Biochemist: The target is a DUF5753 domain-containing protein from Pseudomonadota, possibly a single domain of it: MIGELEAGRERLLSAPASRRLLSLLRQRLQSITRNIYIVRHIPEQYEELYDILVDGTTIVYVELPRDASSTEIVFEKSSVKEYLDAHRRMTKPDRRKLELALELAQQ

The starting minibinder is: QVDLDEFADYQKEHGGPFPPLTRDELAFLVEELGMTADELRAFLASQEPISRADHAEYREWRRAR

Predicted complex (target, then binder):
């Protein structure tokens, strides 16, 4: 699971397939450090859904349409506490992944 | 009764131009739109996407859950 978090980070920061997501994050957050982890990624039929831990303190929720011409992008920030309160029924694997990301973010 | 895990597994094996429907998308088709197992099977075999009108309704349903 740690390897998944670190590989996902490297793909986000460097892979061409993640370029739209990275550009969105840079635009909305002004700057991005390497302290960034995708803690949940759901590819749906028309859009990609992401929960991203930024700087160990903030969860960014993104809905990114596959159609680049679409304007239906959603970008919402929450604290880790707010995220946990909203996701009380998170599965054990998802919760463990979030906990590991939080630990990695504090290294 | 519709076993969503069975249909999710079927999609992963058969690919197509669209990503497989997630468990939430399948649940929407069954629970909110009322598809039977036979209707869902036919829909998945068609390889057609969820209609854009249904997808808009799905996004609202997803956020309310």
């Amino acid at each position: 699971m740690i390897g998944e978090l670190e590989a996902g980070r490297e793909r986000l920061l460097s892979a061409p397939a993640s370029r739209r997501l990275l550009s969105l994050l840079r635009q909305r957050l002004q700057s991005i450090t390497r302290n960034i982890y995708i803690v949940r990624h759901i590819p749906e039929q028309y859009e990609e859904l992401y929960d991203i831990l930024v700087d160990g303190t903030t969860i960014v929720y993104v809905e990114l349409p596959r159609d680049a011409s679409s304007t239906e992008i959603v970008f919402e920030k929450s604290s880790v506490k707010e995220y946990l309160d909203a996701h009380r029924r998170m599965t054990k694997p998802d919760r463990r992944k979030l906990e590991l990301a939080l630990e990695l973010a504090q290294q | 009764q519709v076993d969503l895990d069975e249909f999710a597994d079927y999609q992963k094996e058969h690919g197509g131009p669209f990503p497989p429907l997630t468990r939430d998308e399948l649940a929407f088709l069954v629970e909110e739109l009322g598809m039977t197992a036979d209707e869902l099977r036919a829909f998945l075999a068609s390889q057609e996407p969820i209609s854009r009108a249904d997808h808009a309704e799905y996004r609202e349903w997803r956020r309310a859950r």

Structural biologist: All structures and binding effects here come from computation rather than experiment.

Biochemist: Step 1 makes L21I and R62K in the binder. What do the original residues touch?

Structural biologist: L21, in a loop, rests against target Q45. R62, in helix 4, lies against target E44 and L49 and forms salt bridges with E44, E47 and E63. The pair gives a large predicted loss of affinity, and the starting design remains the incumbent. No reliable complex emerges. Lysine keeps the charge but may not span several carboxylates as arginine does, though L21I could also be responsible.

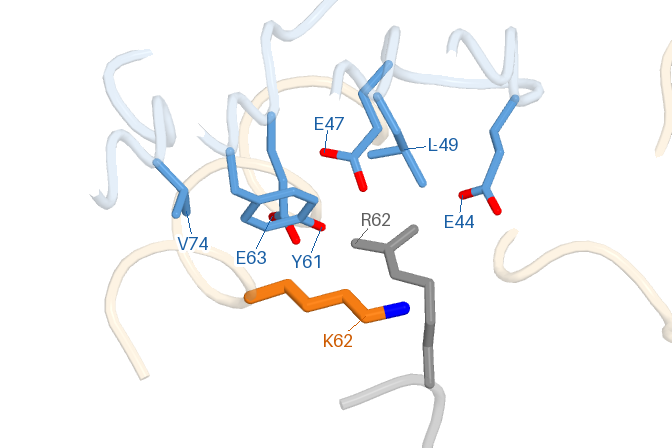
R62K laid onto the incumbent's pose near target E44, E47, L49 and E63, with the old side chain gray, the new one orange and target residues blue. The close-ups each come from a single predicted structure, whose polar contacts are dashed; the discussion ignores those that don't recur across predictions.

Biochemist: Step 2 tries R59K and R63I, both in the binder's helix 4.

Structural biologist: R59 pairs with target E72, and R63 with target E63. Changing them is expected to reduce affinity sharply, so both arginines stay. The variant cannot be placed with confidence. Isoleucine removes a charge and lysine alters the reach of another, and either could matter beside these glutamates.

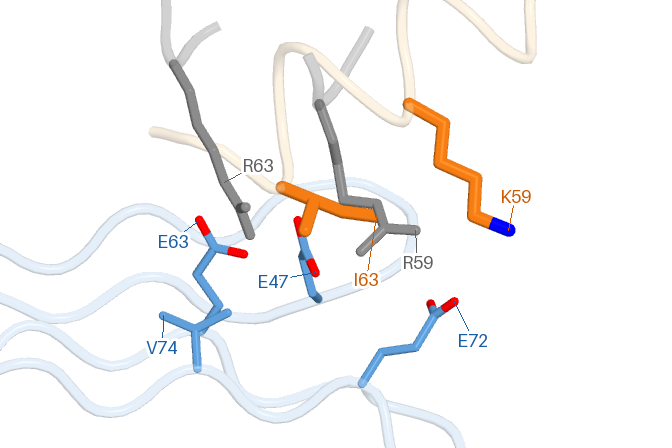
R59K and R63I overlaid on the incumbent's pose, near target E47, E63 and E72.

Biochemist: What about E25Y with R62W in step 3?

Structural biologist: Binder E25, in helix 2, hydrogen-bonds to the backbone of target Q45 and lies against target E44, despite their like charges. R62 has the salt bridges I described. The predicted loss is large, and neither substitution is kept. There is no dependable pose, but a bulky, neutral tryptophan cannot replace those salt bridges, which makes it a plausible cause.

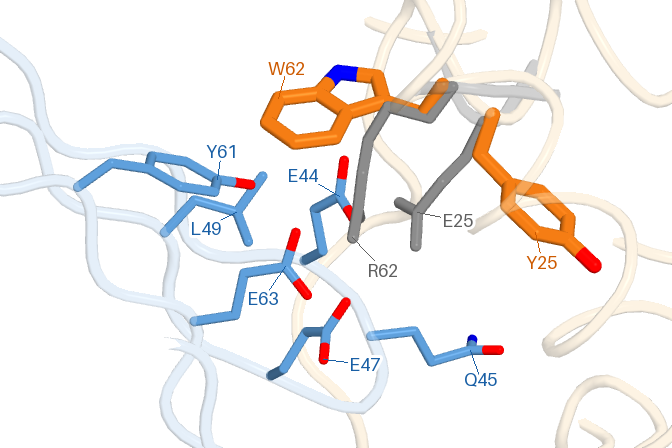
R62W and E25Y superimposed on the incumbent's pose, with target E44, Q45, E47 and E63.

Biochemist: Step 4 combines E25Y with F18E.

Structural biologist: Binder F18 is a loop residue leaning on target Q45, close to the backbone that E25 bonds to. This combination is expected to enhance affinity and becomes the incumbent. E18 only grazes Q45, and Y25 makes no lasting contact. Elsewhere, hydrogen bonds appear from binder P19's backbone to target Q45, from binder T22 to target E44, and from binder H55 to target E47. P19 leaves target R66, and binder I50 loses its backbone bond to Q45. The gain may come from this resettling, but I cannot assign it to either substitution.

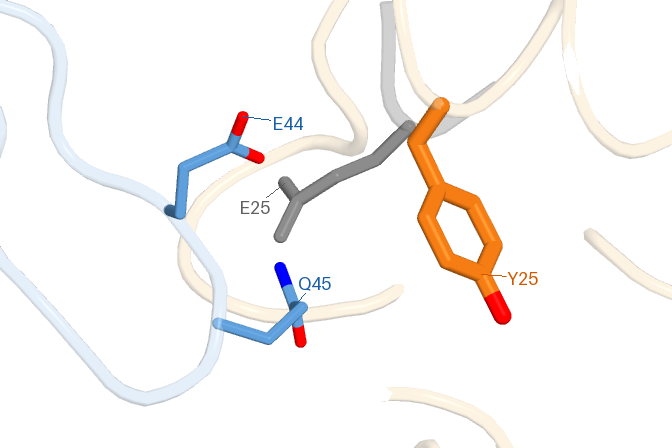
E25Y beside target E44 and Q45.

Biochemist: Step 5 brings P19I and H55Y. Where do those sit?

Structural biologist: Binder P19, in a loop, touches target P43 and Q45 and has that backbone bond to Q45. H55, in helix 4, lies along target Q45, Y46 and E47 and hydrogen-bonds to E47. The result is a predicted gain, and both carry forward. I19 retains the P43 contact and the backbone bond. Y55 preserves the histidine's contacts and also reaches target E44. The longer aromatic side chain may cover this stretch better, though isoleucine could share the credit.

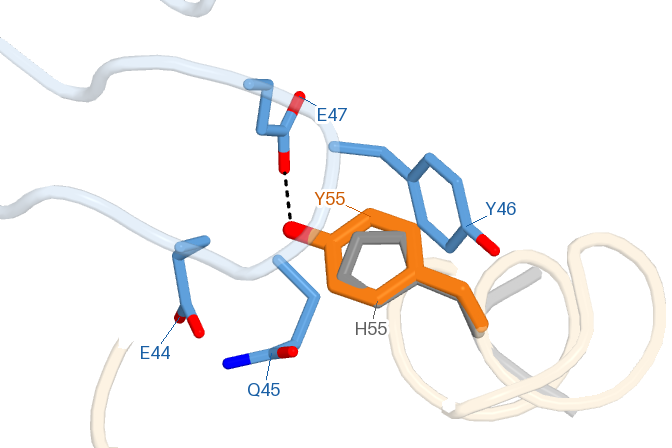
H55Y with target E44, Q45, Y46 and E47.

Biochemist: Step 6 is L21P alone.

Structural biologist: Binder L21 still rests against target Q45. Predicted affinity is essentially unchanged, so the incumbent stands. P21 has no persistent contact. Binder I19 picks up target E44 and R66 but loses its backbone bond to Q45, while binder I50 regains one, and Y55 slips off Q45. These exchanges may roughly cancel.

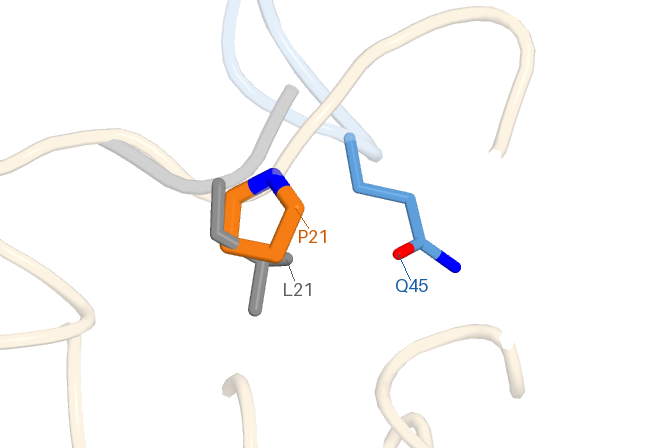
L21P next to target Q45.

Biochemist: And S51A with R59A in step 7?

Structural biologist: Binder S51, in a loop, only brushes target Y46. R59 now forms salt bridges with target E47, E63 and E72 and hydrogen-bonds to the E72 backbone. The pair is expected to reduce affinity greatly and is dropped. No trustworthy complex is predicted. Alanine can make none of the arginine's polar interactions, so I suspect R59A, although it is not tested alone.

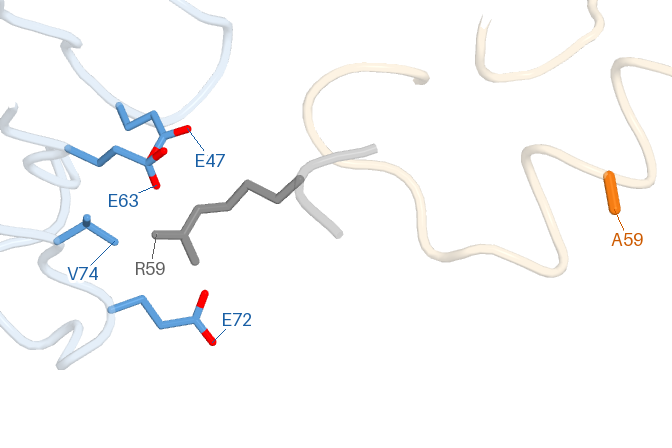
R59A laid onto the incumbent's pose, facing target E47, E63 and E72.

Biochemist: Step 8 makes Y25E, returning to the starting residue.

Structural biologist: Binder Y25 has no consistent contact with the target. The reversal is expected to enhance affinity and gives a new incumbent. E25 again lies against target E44 and bonds to the Q45 backbone, and binder Y55 gains a hydrogen bond to E44. Those interactions apparently outweigh the repulsion between the glutamates. This also suggests that F18E drove the gain in step 4, although the background has since changed.

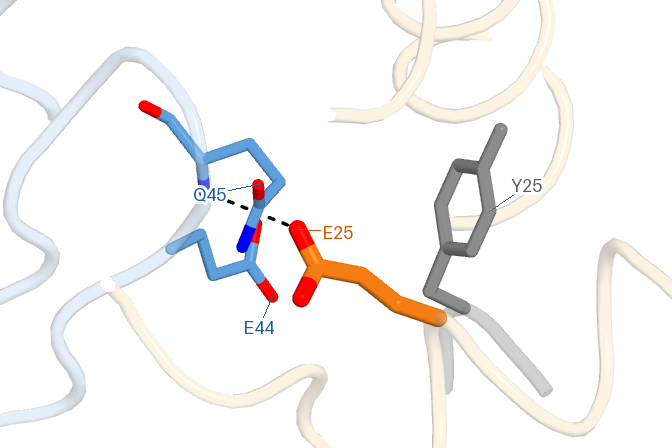
Y25E beside target E44 and Q45.

Biochemist: Step 9 pairs M35L with I50V.

Structural biologist: Both are in binder loops. M35 has no regular contact with the target, while I50 touches target Q45 and bonds through its backbone to Y46. There is a large predicted loss, so the incumbent holds. The binding pose is uncertain, and the contacts do not explain such an effect from conservative substitutions.

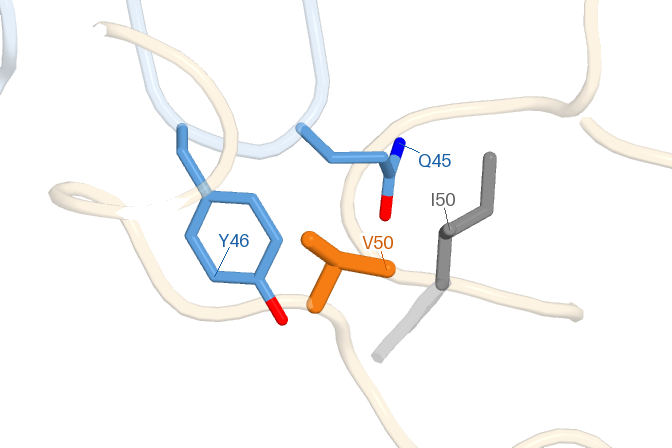
I50V overlaid on the incumbent's pose, near target Q45 and Y46.

Biochemist: What happens with P17A and Q47G in step 10?

Structural biologist: Binder P17 skims target Q45, and binder Q47 makes no sustained contact. Both are loop residues. Together the substitutions are expected to reduce affinity steeply, and they are discarded. No convincing pose results. Removing a proline and adding a glycine both free the backbone, so the loops may lose their shape.

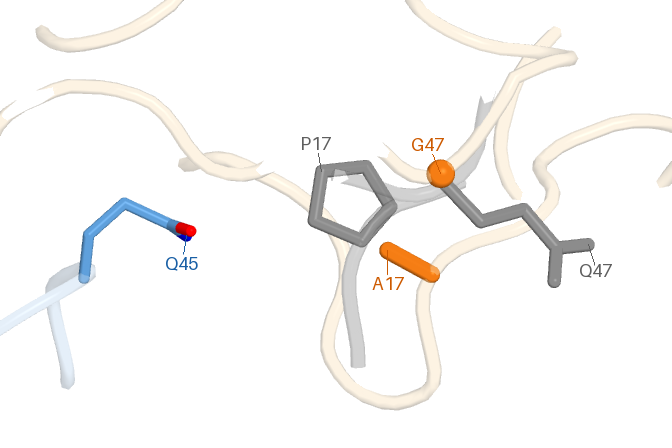
P17A and Q47G superimposed on the incumbent's pose, with target Q45.

Biochemist: Step 11 applies L21P to the present incumbent, which has E25.

Structural biologist: Binder L21 contacts target Q45, as before. This time there is a predicted loss, and leucine stays. P21 still touches Q45, and binder E25 now lies against it too, so the contacts offer no clear explanation. Since the same substitution is neutral alongside Y25, its effect seems to depend on the surrounding residues.

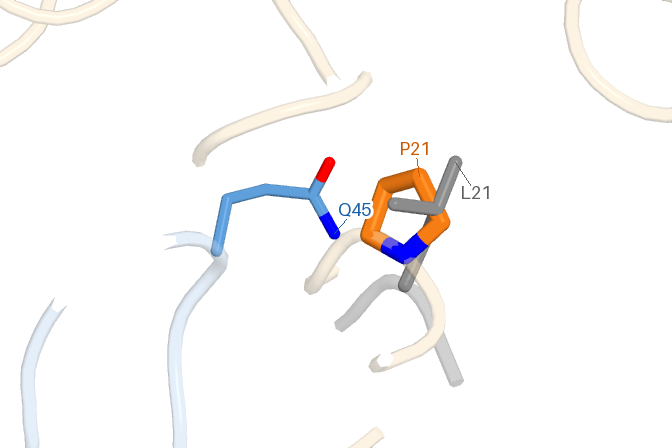
L21P against target Q45.

Biochemist: Step 12 introduces T22M and S51M.

Structural biologist: Binder T22, in a loop, lightly touches target I42, P43 and E44, and S51 just meets target Y46. The predicted loss is large, and neither is adopted. The complex cannot be modelled reliably. Methionines might crowd the edge of the site or remove hydroxyls that steady the loops, but I cannot separate their effects.

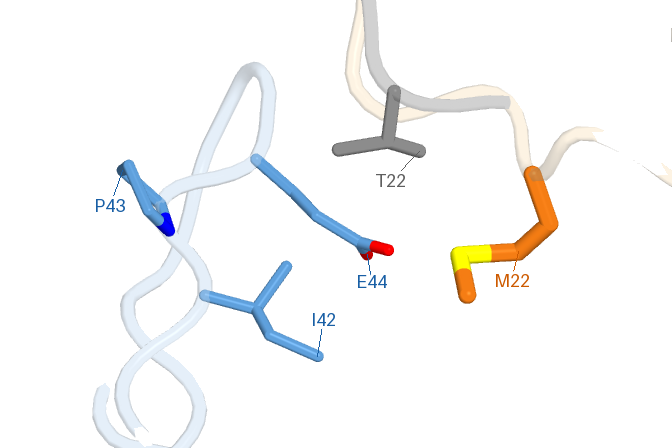
T22M laid onto the incumbent's pose, near target I42, P43 and E44.

Biochemist: Step 13 takes P17A by itself.

Structural biologist: Binder P17 has only its glancing contact with target Q45. This substitution alone is expected to reduce affinity sharply, so proline remains. A17 makes no stable contact. So little contact is lost that the likelier reason is proline's rigidity, which may position the loop carrying I19 and L21.

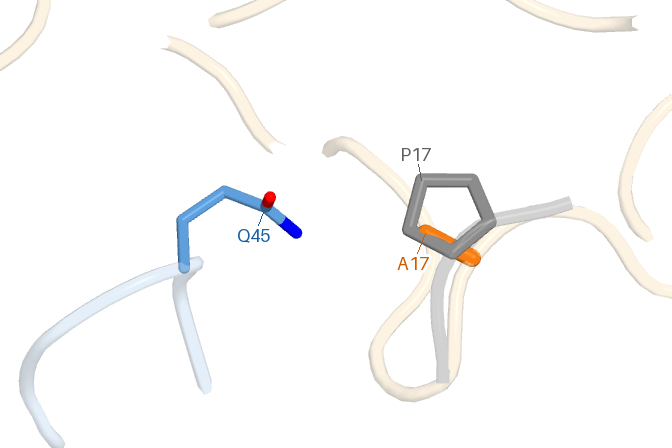
P17A near target Q45.

Biochemist: And Q47G by itself, in step 14?

Structural biologist: Binder Q47 has no lasting contact with the target. The outcome is a large predicted loss, leaving the incumbent in place. No credible pose is found, and direct contacts cannot account for that. Glycine may loosen the segment leading to binder I50. Either substitution from step 10 is therefore damaging on its own in these predictions.

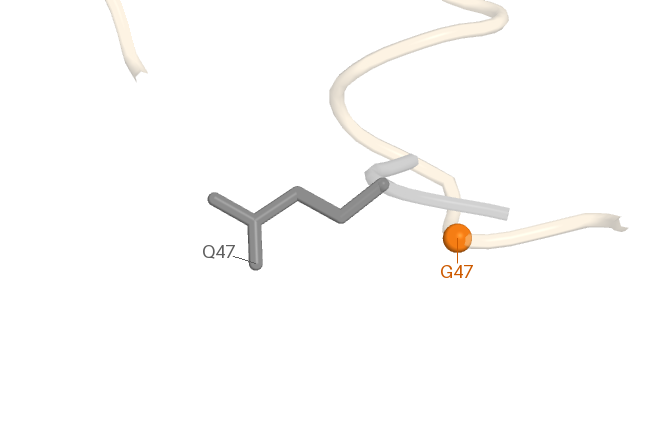
Q47G overlaid on the incumbent's pose, with no target residue close enough to be drawn.

Biochemist: Step 15 combines E25L and I50V.

Structural biologist: Binder E25 lies against target E44 and bonds to the Q45 backbone. I50 touches Q45 and has its backbone bond to target Y46. The pair is expected to reduce affinity and is not kept. V50 preserves those contacts and adds a backbone bond to Q45. L25 touches Q45 without hydrogen-bonding, and binder Y55 loses its bond to E44. That resembles the situation with Y25, so losing the glutamate is my tentative explanation.

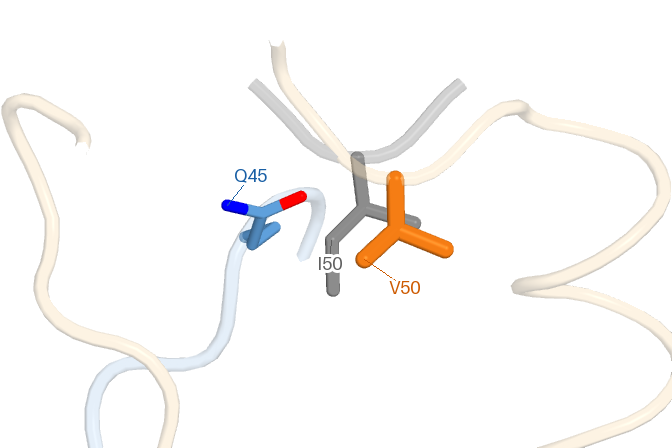
I50V beside target Q45.

Biochemist: Step 16 makes I19P and L21P.

Structural biologist: Binder I19 lies against target P43, E44 and R66 and bonds through its backbone to Q45, which L21 also touches. A large predicted loss follows, and both substitutions are set aside. The variant has no well-defined pose. Earlier designs accommodate proline at either position, so having both, next to binder P17 and P20, may constrain the loop too much.

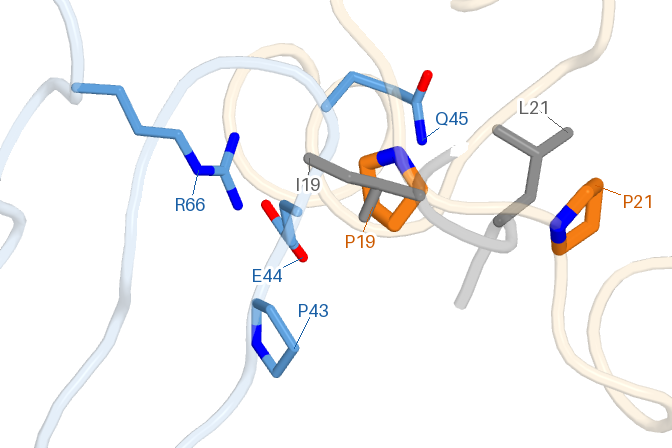
I19P and L21P superimposed on the incumbent's pose, with target P43, E44, Q45 and R66.

Biochemist: Which design is best overall?

Structural biologist: The incumbent from step 8, which differs from the start by F18E, P19I and H55Y. Its interface is predicted with confidence, and its expected affinity is far higher than the starting design's. Its sequence is: QVDLDEFADYQKEHGGPEIPLTRDELAFLVEELGMTADELRAFLASQEPISRADYAEYREWRRAR

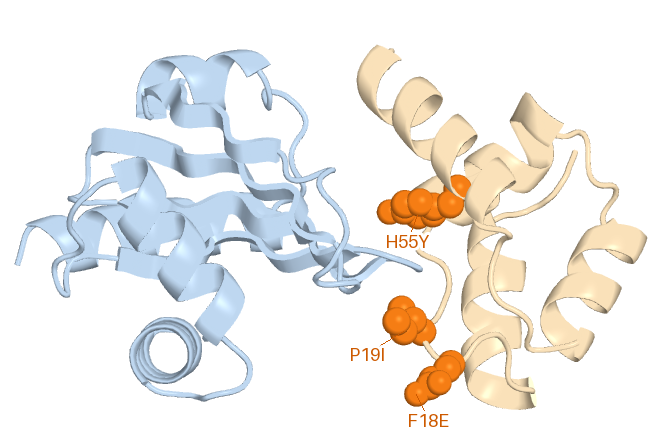
The whole final complex, with the target pale blue, the binder pale orange and side chains that differ from the start as orange spheres.

Biochemist: So what does this target want from a binder?

Structural biologist: The predictions favor arginines at binder positions 59 and 62, facing the acidic patch of target E44, E47, E63 and E72. Every variant replacing either fares much worse, even with lysine, though always alongside another substitution.

They also favor close coverage of target P43 through E47. Binder Y55 supplies an aromatic surface and hydrogen bonds, supported by Y58 at target E44 and R52 at target Y46. Binder I19, L21 and I50 provide aliphatic contacts, with backbone bonds from I19 and I50. Position 25 does best as a glutamate bonding to the target's Q45 backbone, despite the nearby like charge. Binder E18 belongs to the favored design but contributes little direct contact.

The predictions argue against tyrosine and probably leucine at binder position 25, against proline at 21 alongside E25, and against P17A and Q47G. Those last positions scarcely meet the target, yet they may hold the binding loops in shape.